The binding site on bacterial phosphoheptose isomerase 1 mixes exposed hydrophobic side chains with polar loops and scattered charges. A binder has to cover the greasy patches without stranding the polar groups between them.

Target sequence: MSDTAFAENYLSKLTELLPKLDREKLGQTIAKMREVRDNDKTIYICGNGGSASIASQMVVDIVKGASYQKKKRFKMIGLTDSMSTLSAYANDVGYDIVFLEPLKNFAVKGDMLITISGSGNSANVLRATEYANEIGVTTVGLTTGDGGKLKDLVDIPLTLPSNHMGHLEDSFFIMSHVLCYAFMEAD

Starting binder: GAEERLAELQNRLFKRAVHEEGYSPEAVVQALMALDLEFGRAVKAAGEDDEGFERAFEEFAERIRERVS

Predicted structure:
């Protein structure tokens, strides 16, 4: 396969996935994000590896892009953005609770938690989601494959049936941008 | 279940790399986060196979050492 043929095949496979993104649940998520913003509540977001990078980019888009110079501003916190906090909890308590424990300091009923987990089985994501559900925080889960435990645990599952490592991260970024550009362009 | 096994694997890997081998907690957290999908797949593949789980633990311990050293 030539380099051009590889690129064409990669993009063709990704294009086949786009129709499978759940537009109704994306719309539901946008509406909930607006409600959270308008009620002065906070959005939390987390993920691991590449999903942590996507989470951090979404924070930029929302905290700066959808808020700067606007009367209505988002409060959003990336649970992956303080390495010192993550490493302190991992060292002194446990790795599986590194997203959960900071939520206890800040999260209140009516807040929102967005989770990104390709497998849907990331222990630190599931622990945070369980706590969020317990205290009345609305939960959203971006997953792929069969969606793992996370799909059945969150209020709004956004599961894309793909097992390709590159395409799952592409799809997470696409969904993240749909959610963010709804406020940067259409709000 | 699988989530408890995953938590066990990750916590044991952290303790091995930081407390036994002396690597930076920050570097080890970054490695654990980067490998999250692979841990999930390894735990799923092992299922109830305790020997397979222990082999995965040792293989990942080496991979973490390579990433952080």
């Amino acid at each position: 396969m030539s380099d051009t043929a590889f690129a064409e095949n990669y993009l063709s496979k990704l294009t086949e996935l786009l129709p499978k993104l759940d537009r109704e649940k994306l719309g539901q998520t946008i509406a909930k994000m607006r409600e959270v913003r308008d009620n002065d509540k906070t959005i939390y977001i987390c993920g691991n590896g590449g999903s942590a990078s996507i989470a951090s980019q979404m924070v930029v888009d929302i905290v700066k892009g959808a808020s700067y110079q606007k009367k209505k501003r988002f409060k959003m916190i990336g649970l992956t953005d303080s390495m010192s906090t993550l490493s302190a909890y991992a060292n002194d308590v446990g790795y599986d609770i590194v997203f959960l424990e900071p939520l206890k300091n800040f999260a209140v009923k009516g807040d929102m938690l967005i989770t990104i987990s390709g497998s849907g089985n990331s222990a630190n994501v599931l622990r945070a989601t369980e706590y969020a559900n317990e205290i009345g925080v609305t939960t959203v889960g971006l997953t792929t494959g069969d969606g793992g435990k996370l799909k059945d645990l969150v209020d709004i599952p956004l599961t894309l049936p793909s097992n390709h490592m590159g395409h799952l991260e592409d799809s997470f970024f696409i969904m993240s941008h749909v959610l963010c550009y709804a406020f940067m362009e259409a709000d | 279940g699988a989530e408890e096994r995953l938590a066990e694997l990750q916590n044991r890997l952290f303790k091995r790399a930081v407390h036994e081998e002396g690597y930076s907690p920050e570097a080890v957290v970054q490695a654990l986060m980067a490998l999250d999908l692979e841990f999930g797949r390894a735990v799923k593949a092992a299922g109830e196979d305790d020997e397979g789980f222990e082999r995965a633990f040792e293989e990942f311990a080496e991979r973490i050492r390579e990433r952080v050293s």

All structures and outcomes here come from prediction, not from measured binding. Each mutant is built on the best design so far, the parent, and compared with it. Mutations are always in the binder.

## Mutant 1: position 3

Valine goes in place of Glu3, on the first helix. The glutamate lies against target Leu126 and forms a salt bridge with Lys149, but sits near the like-charged Glu130. The mutant outperforms the starting design in silico and becomes the parent. Valine touches target Ala123, Leu126 and Lys149. Better nonpolar packing and relief from repulsion probably outweigh the lost salt bridge.

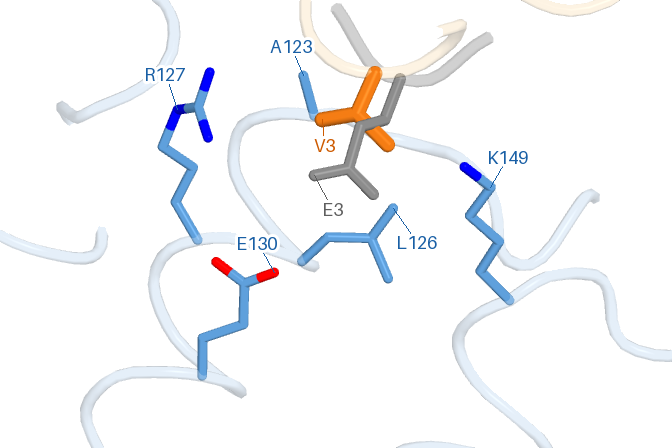
Valine in place of Glu3 near target Ala123, Leu126, Glu130 and Lys149, with the old side chain gray, the new one orange and target residues blue. In every panel, a dashed line is a polar contact in that particular model; some don't hold up in repeat predictions, and the text doesn't count them.

## Mutant 2: positions 26 and 32

On the second helix, valine goes in place of Glu26, which contacts target Met83 and Ser87, and tryptophan in place of Leu32, which rests on target Tyr95. The predicted effect is strongly negative. No reliable bound arrangement emerges. Tryptophan may crowd Tyr95, but either mutation could be responsible.

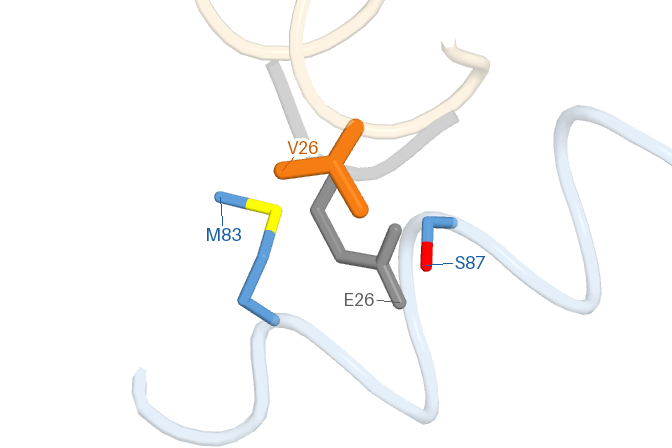
Valine in place of Glu26, with target Met83 and Ser87.

## Mutant 3: position 29

Isoleucine in place of Val29 enlarges a side chain that meets target Met83 and Ser87. This mutant is expected to be a weaker binder. Isoleucine keeps both partners and also reaches Leu86, Ala90 and Tyr95, so the contacts do not explain the decline.

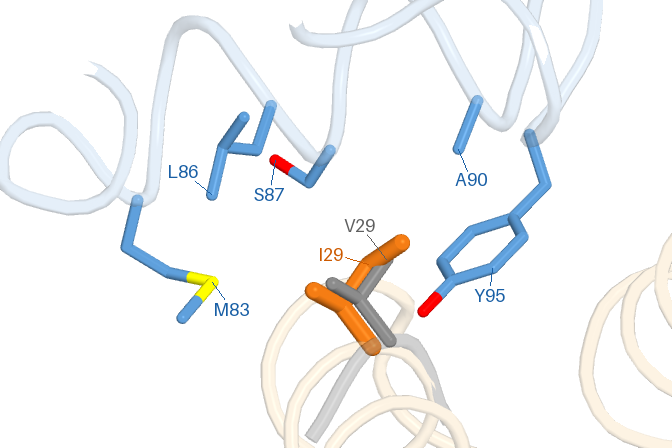
Isoleucine in place of Val29, with target Met83, Leu86, Ser87, Ala90 and Tyr95.

## Mutant 4: position 32

Next comes methionine in place of Leu32, the partner of target Tyr95. It underperforms in silico. Methionine still touches the ring, but the binder's neighboring Met33 stops packing against target Thr80 and Tyr95. Leucine's compact, branched shape may help hold this cluster together.

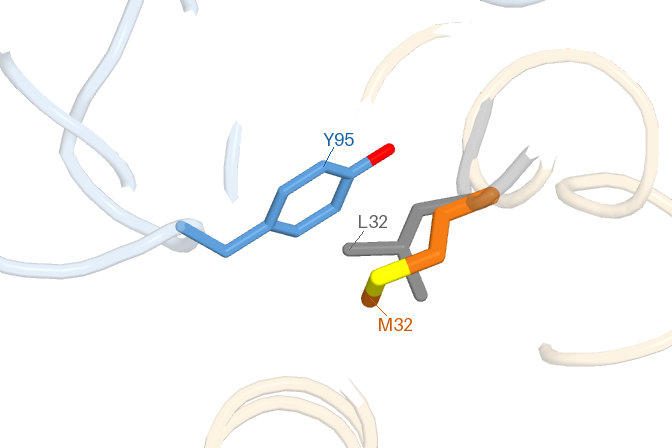
Methionine in place of Leu32, beside target Tyr95.

## Mutant 5: position 34

Tyrosine goes in place of Ala34, which only grazes target Gly49. The predicted effect is roughly neutral, and the parent stays. The ring gains no real contact, suggesting that it has little to reach from here. Elsewhere, binder His19 loses its hydrogen bond to target Asn91.

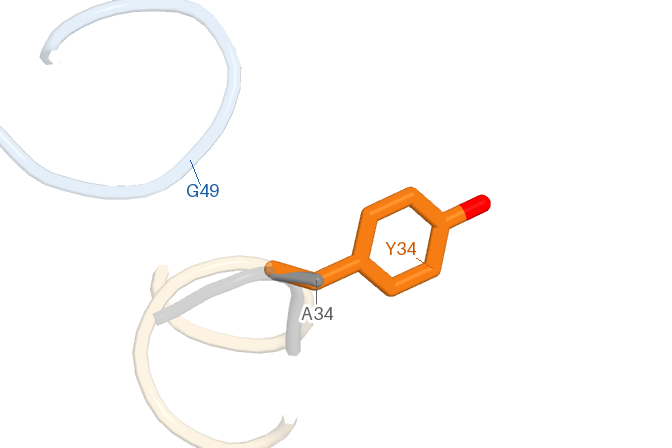
Tyrosine in place of Ala34, near target Gly49.

## Mutant 6: position 3

Serine in place of Val3 puts a hydroxyl where valine meets target Ala123, Leu126 and Lys149. The result is expected to be a weaker binder. Serine hydrogen-bonds to Lys149 but gives up the packing. Since both serine and glutamate trail valine, nonpolar contact appears to matter more here than a polar link to the lysine.

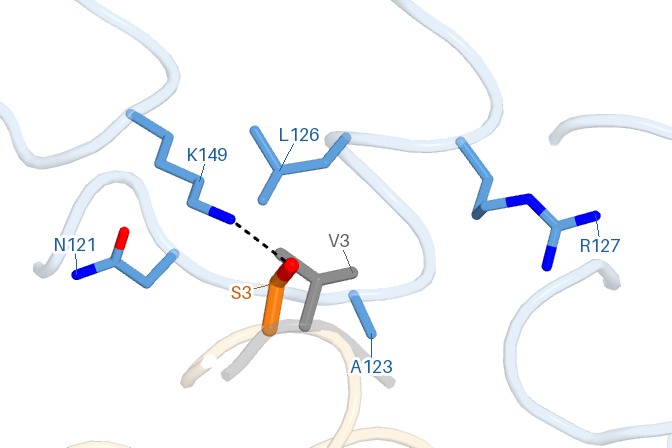
Serine in place of Val3, with target Ala123, Leu126 and Lys149.

## Mutant 7: position 25

This mutant has valine in place of Pro25, which brushes target Ser87 and Asn91. The predicted effect is negative, even though valine settles against both and binder Arg41 gains a hydrogen bond to the backbone of target Asn163. Proline may help shape the start of the second helix, a role that added contacts would not replace.

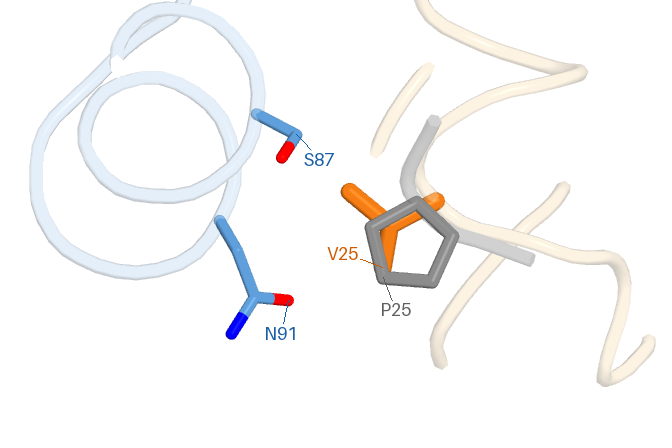
Valine in place of Pro25, with target Ser87 and Asn91.

## Mutant 8: positions 10 and 32

Lysine goes in place of Gln10 and phenylalanine in place of Leu32. Both original residues lean on target Tyr95. The mutant underperforms badly in silico, and its placement on the target is uncertain. The two mutations cannot be separated, though this second setback involving an aromatic at position 32 hints at limited room around the tyrosine.

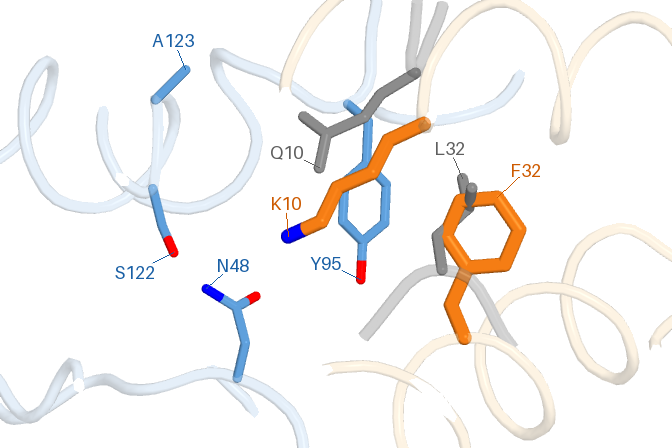
Lysine in place of Gln10 and phenylalanine in place of Leu32, with target Asn48, Tyr95, Ser122 and Ala123.

## Mutant 9: positions 29 and 33

Isoleucine in place of Val29, by target Met83 and Ser87, is paired with phenylalanine in place of Met33. The methionine contacts target Asn48, Thr80 and Tyr95, and its backbone hydrogen-bonds to Gly49 and Tyr95. The predicted effect is negative. Isoleucine adds Leu86 and Ala90, while phenylalanine gains Leu86 and Phe99 but loses Thr80 and the hydrogen bond to Tyr95. Isoleucine is already unfavorable alone, so the ring's own effect is unclear.

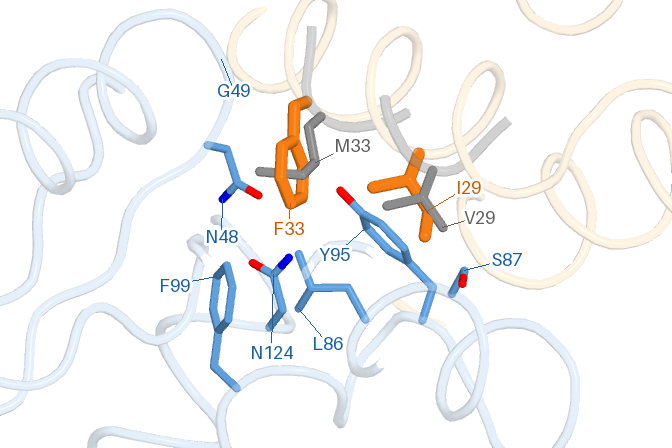
Phenylalanine in place of Met33 and isoleucine in place of Val29, with target Asn48, Gly49, Leu86, Ser87, Tyr95 and Phe99.

## Mutant 10: position 11

Glutamine in place of Asn11 lengthens an amide that hydrogen-bonds to target Asp96 and the backbone of Tyr95. This is expected to be a much weaker binder. Only the backbone bond survives, while binder Leu6 loses target Ser122 and Ala123, and binder Ala7 loses Asp96. The extra methylene probably nudges the first helix away from the surface.

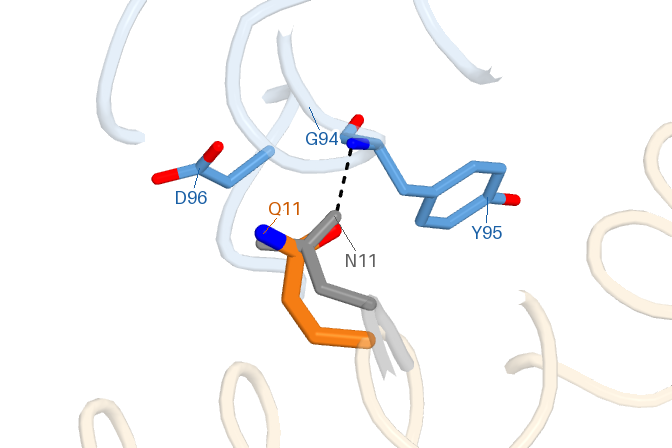
Glutamine in place of Asn11, with target Gly94, Tyr95 and Asp96.

## Mutant 11: position 7

Aspartate goes in place of Ala7, whose methyl group rests on target Asp96. In silico, the mutant underperforms by a wide margin. The new side chain touches target Asp96 and Ala123, bringing two negative charges together, and binder Val3 and Leu6 both lose contacts. Repulsion and added bulk likely unseat this end of the helix.

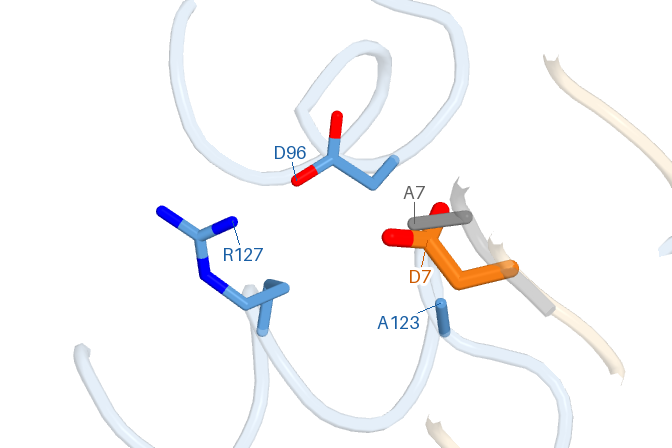
Aspartate in place of Ala7, with target Asp96, Ala123 and Arg127.

## Mutant 12: position 26

Here phenylalanine goes in place of Glu26, the neighbor of target Met83 and Ser87. The predicted effect is negative. The ring keeps Met83 but not Ser87, so a flexible, polar side chain may suit this mixed surface better.

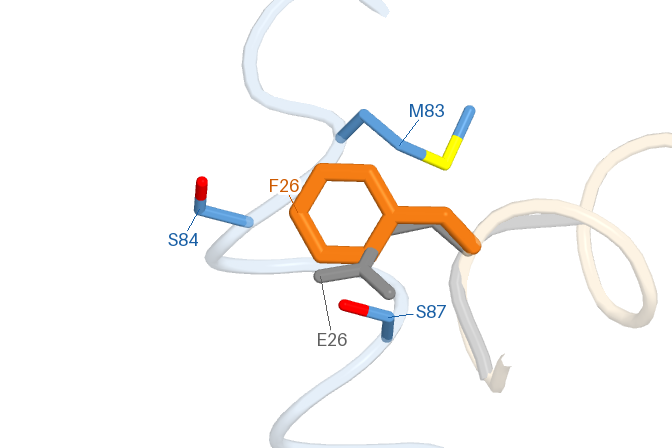
Phenylalanine in place of Glu26, with target Met83, Ser84 and Ser87.

## Mutant 13: positions 4 and 37

Aspartate goes in place of Glu4, which scarcely meets target Arg127, and phenylalanine in place of Leu37, which in the parent contacts target Ser119 and Met165. The pair outperforms the parent in silico, and both mutations carry forward. Aspartate forms a salt bridge with Arg127, and phenylalanine covers Gly118 as well as Ser119 and Met165, although binder Leu6 slips off target Ser122. Either the charge pair or the broader packing could account for the gain.

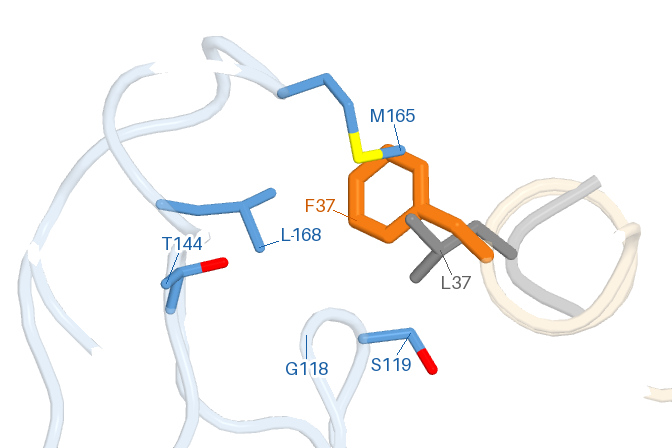
Phenylalanine in place of Leu37, with target Gly118, Ser119 and Met165.

## Mutant 14: position 40

Tryptophan goes in place of Gly40, which has no lasting contact with the target. The mutant is expected to be a stronger binder and becomes the parent. The indole lies against target Ser119 and Asn121, and binder Leu6 regains target Ser122. The ring probably covers unused loop surface, and replacing glycine may also steady the helix.

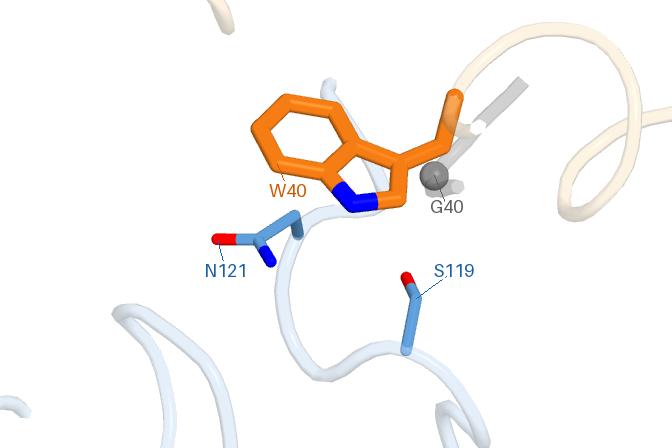
Tryptophan in place of Gly40, with target Ser119 and Asn121.

## Mutant 15: position 14

Lysine in place of Phe14 removes a ring that sits on target Ala90 and Asn91. The predicted effect is sharply negative. Lysine touches both and hydrogen-bonds to the target backbone there, while binder Glu26 loses target Ser87. These bonds probably cannot repay the loss of a broad nonpolar face and the cost of partly burying a charge.

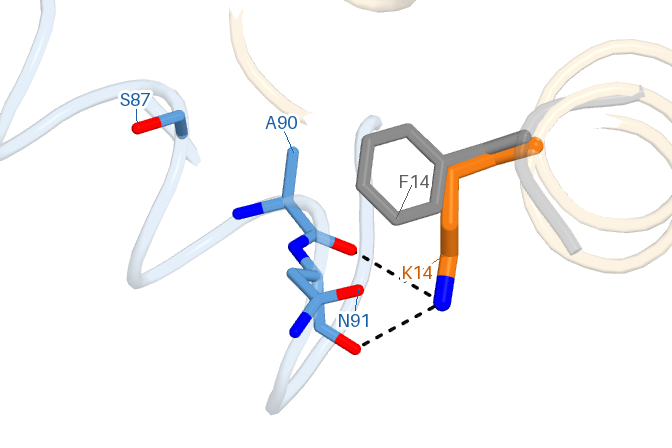
Lysine in place of Phe14, with target Ser87, Ala90 and Asn91.

## Mutant 16: position 44

Glutamate goes in place of Lys44, which pairs with target Asp146 in the starting design but has no persistent partner in the parent. The mutant performs about equally in silico and is not kept. Glutamate finds no partner either, which likely explains why reversing the charge matters so little.

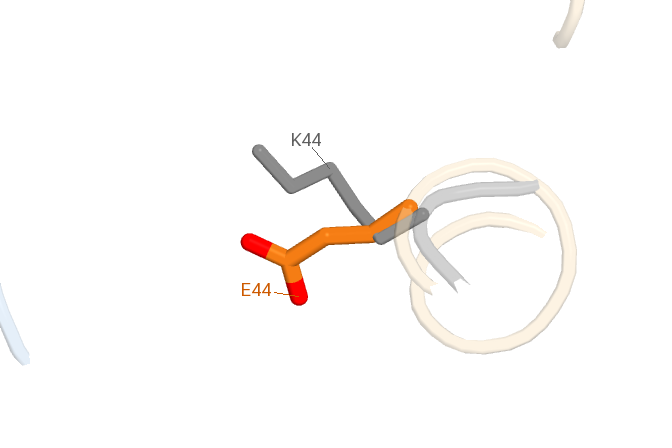
Glutamate in place of Lys44, with no target residue close enough to be drawn.

## What the target wants

The best design is mutant 14, carrying Val3, Asp4, Phe37 and Trp40. Its modelled interface is confident, and it is expected to be a much stronger binder than the starting design.

Final binder: GAVDRLAELQNRLFKRAVHEEGYSPEAVVQALMALDFEFWRAVKAAGEDDEGFERAFEEFAERIRERVS

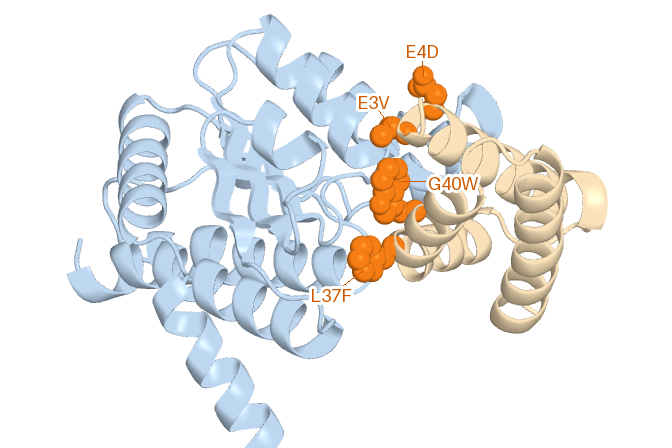
The final complex, with the target pale blue, the binder pale orange and the side chains that differ from the start as orange spheres.

On the binder's first helix, the predictions favor a small hydrophobe at position 3 against target Leu126, alanine at 7 and the short amide of Asn11 at target Asp96, and an aromatic face at 14 over target Ala90 and Asn91. On the second, they favor keeping Pro25, Glu26, Val29, Leu32 and Met33 along the surface around target Met83, Ser87 and Tyr95. Large rings find room farther along, by target Ser119: Trp40 helps on its own, while Phe37 is supported only together with Asp4 and its salt bridge to target Arg127. Positions 34 and 44 appear to contribute little.

The predictions disfavor negative charge beside target Asp96, a longer amide at 11, polar replacements at 3 and 14, and probably extra bulk around target Tyr95. A new contact or hydrogen bond is not enough in itself, and seems most useful where it leaves the existing fit intact.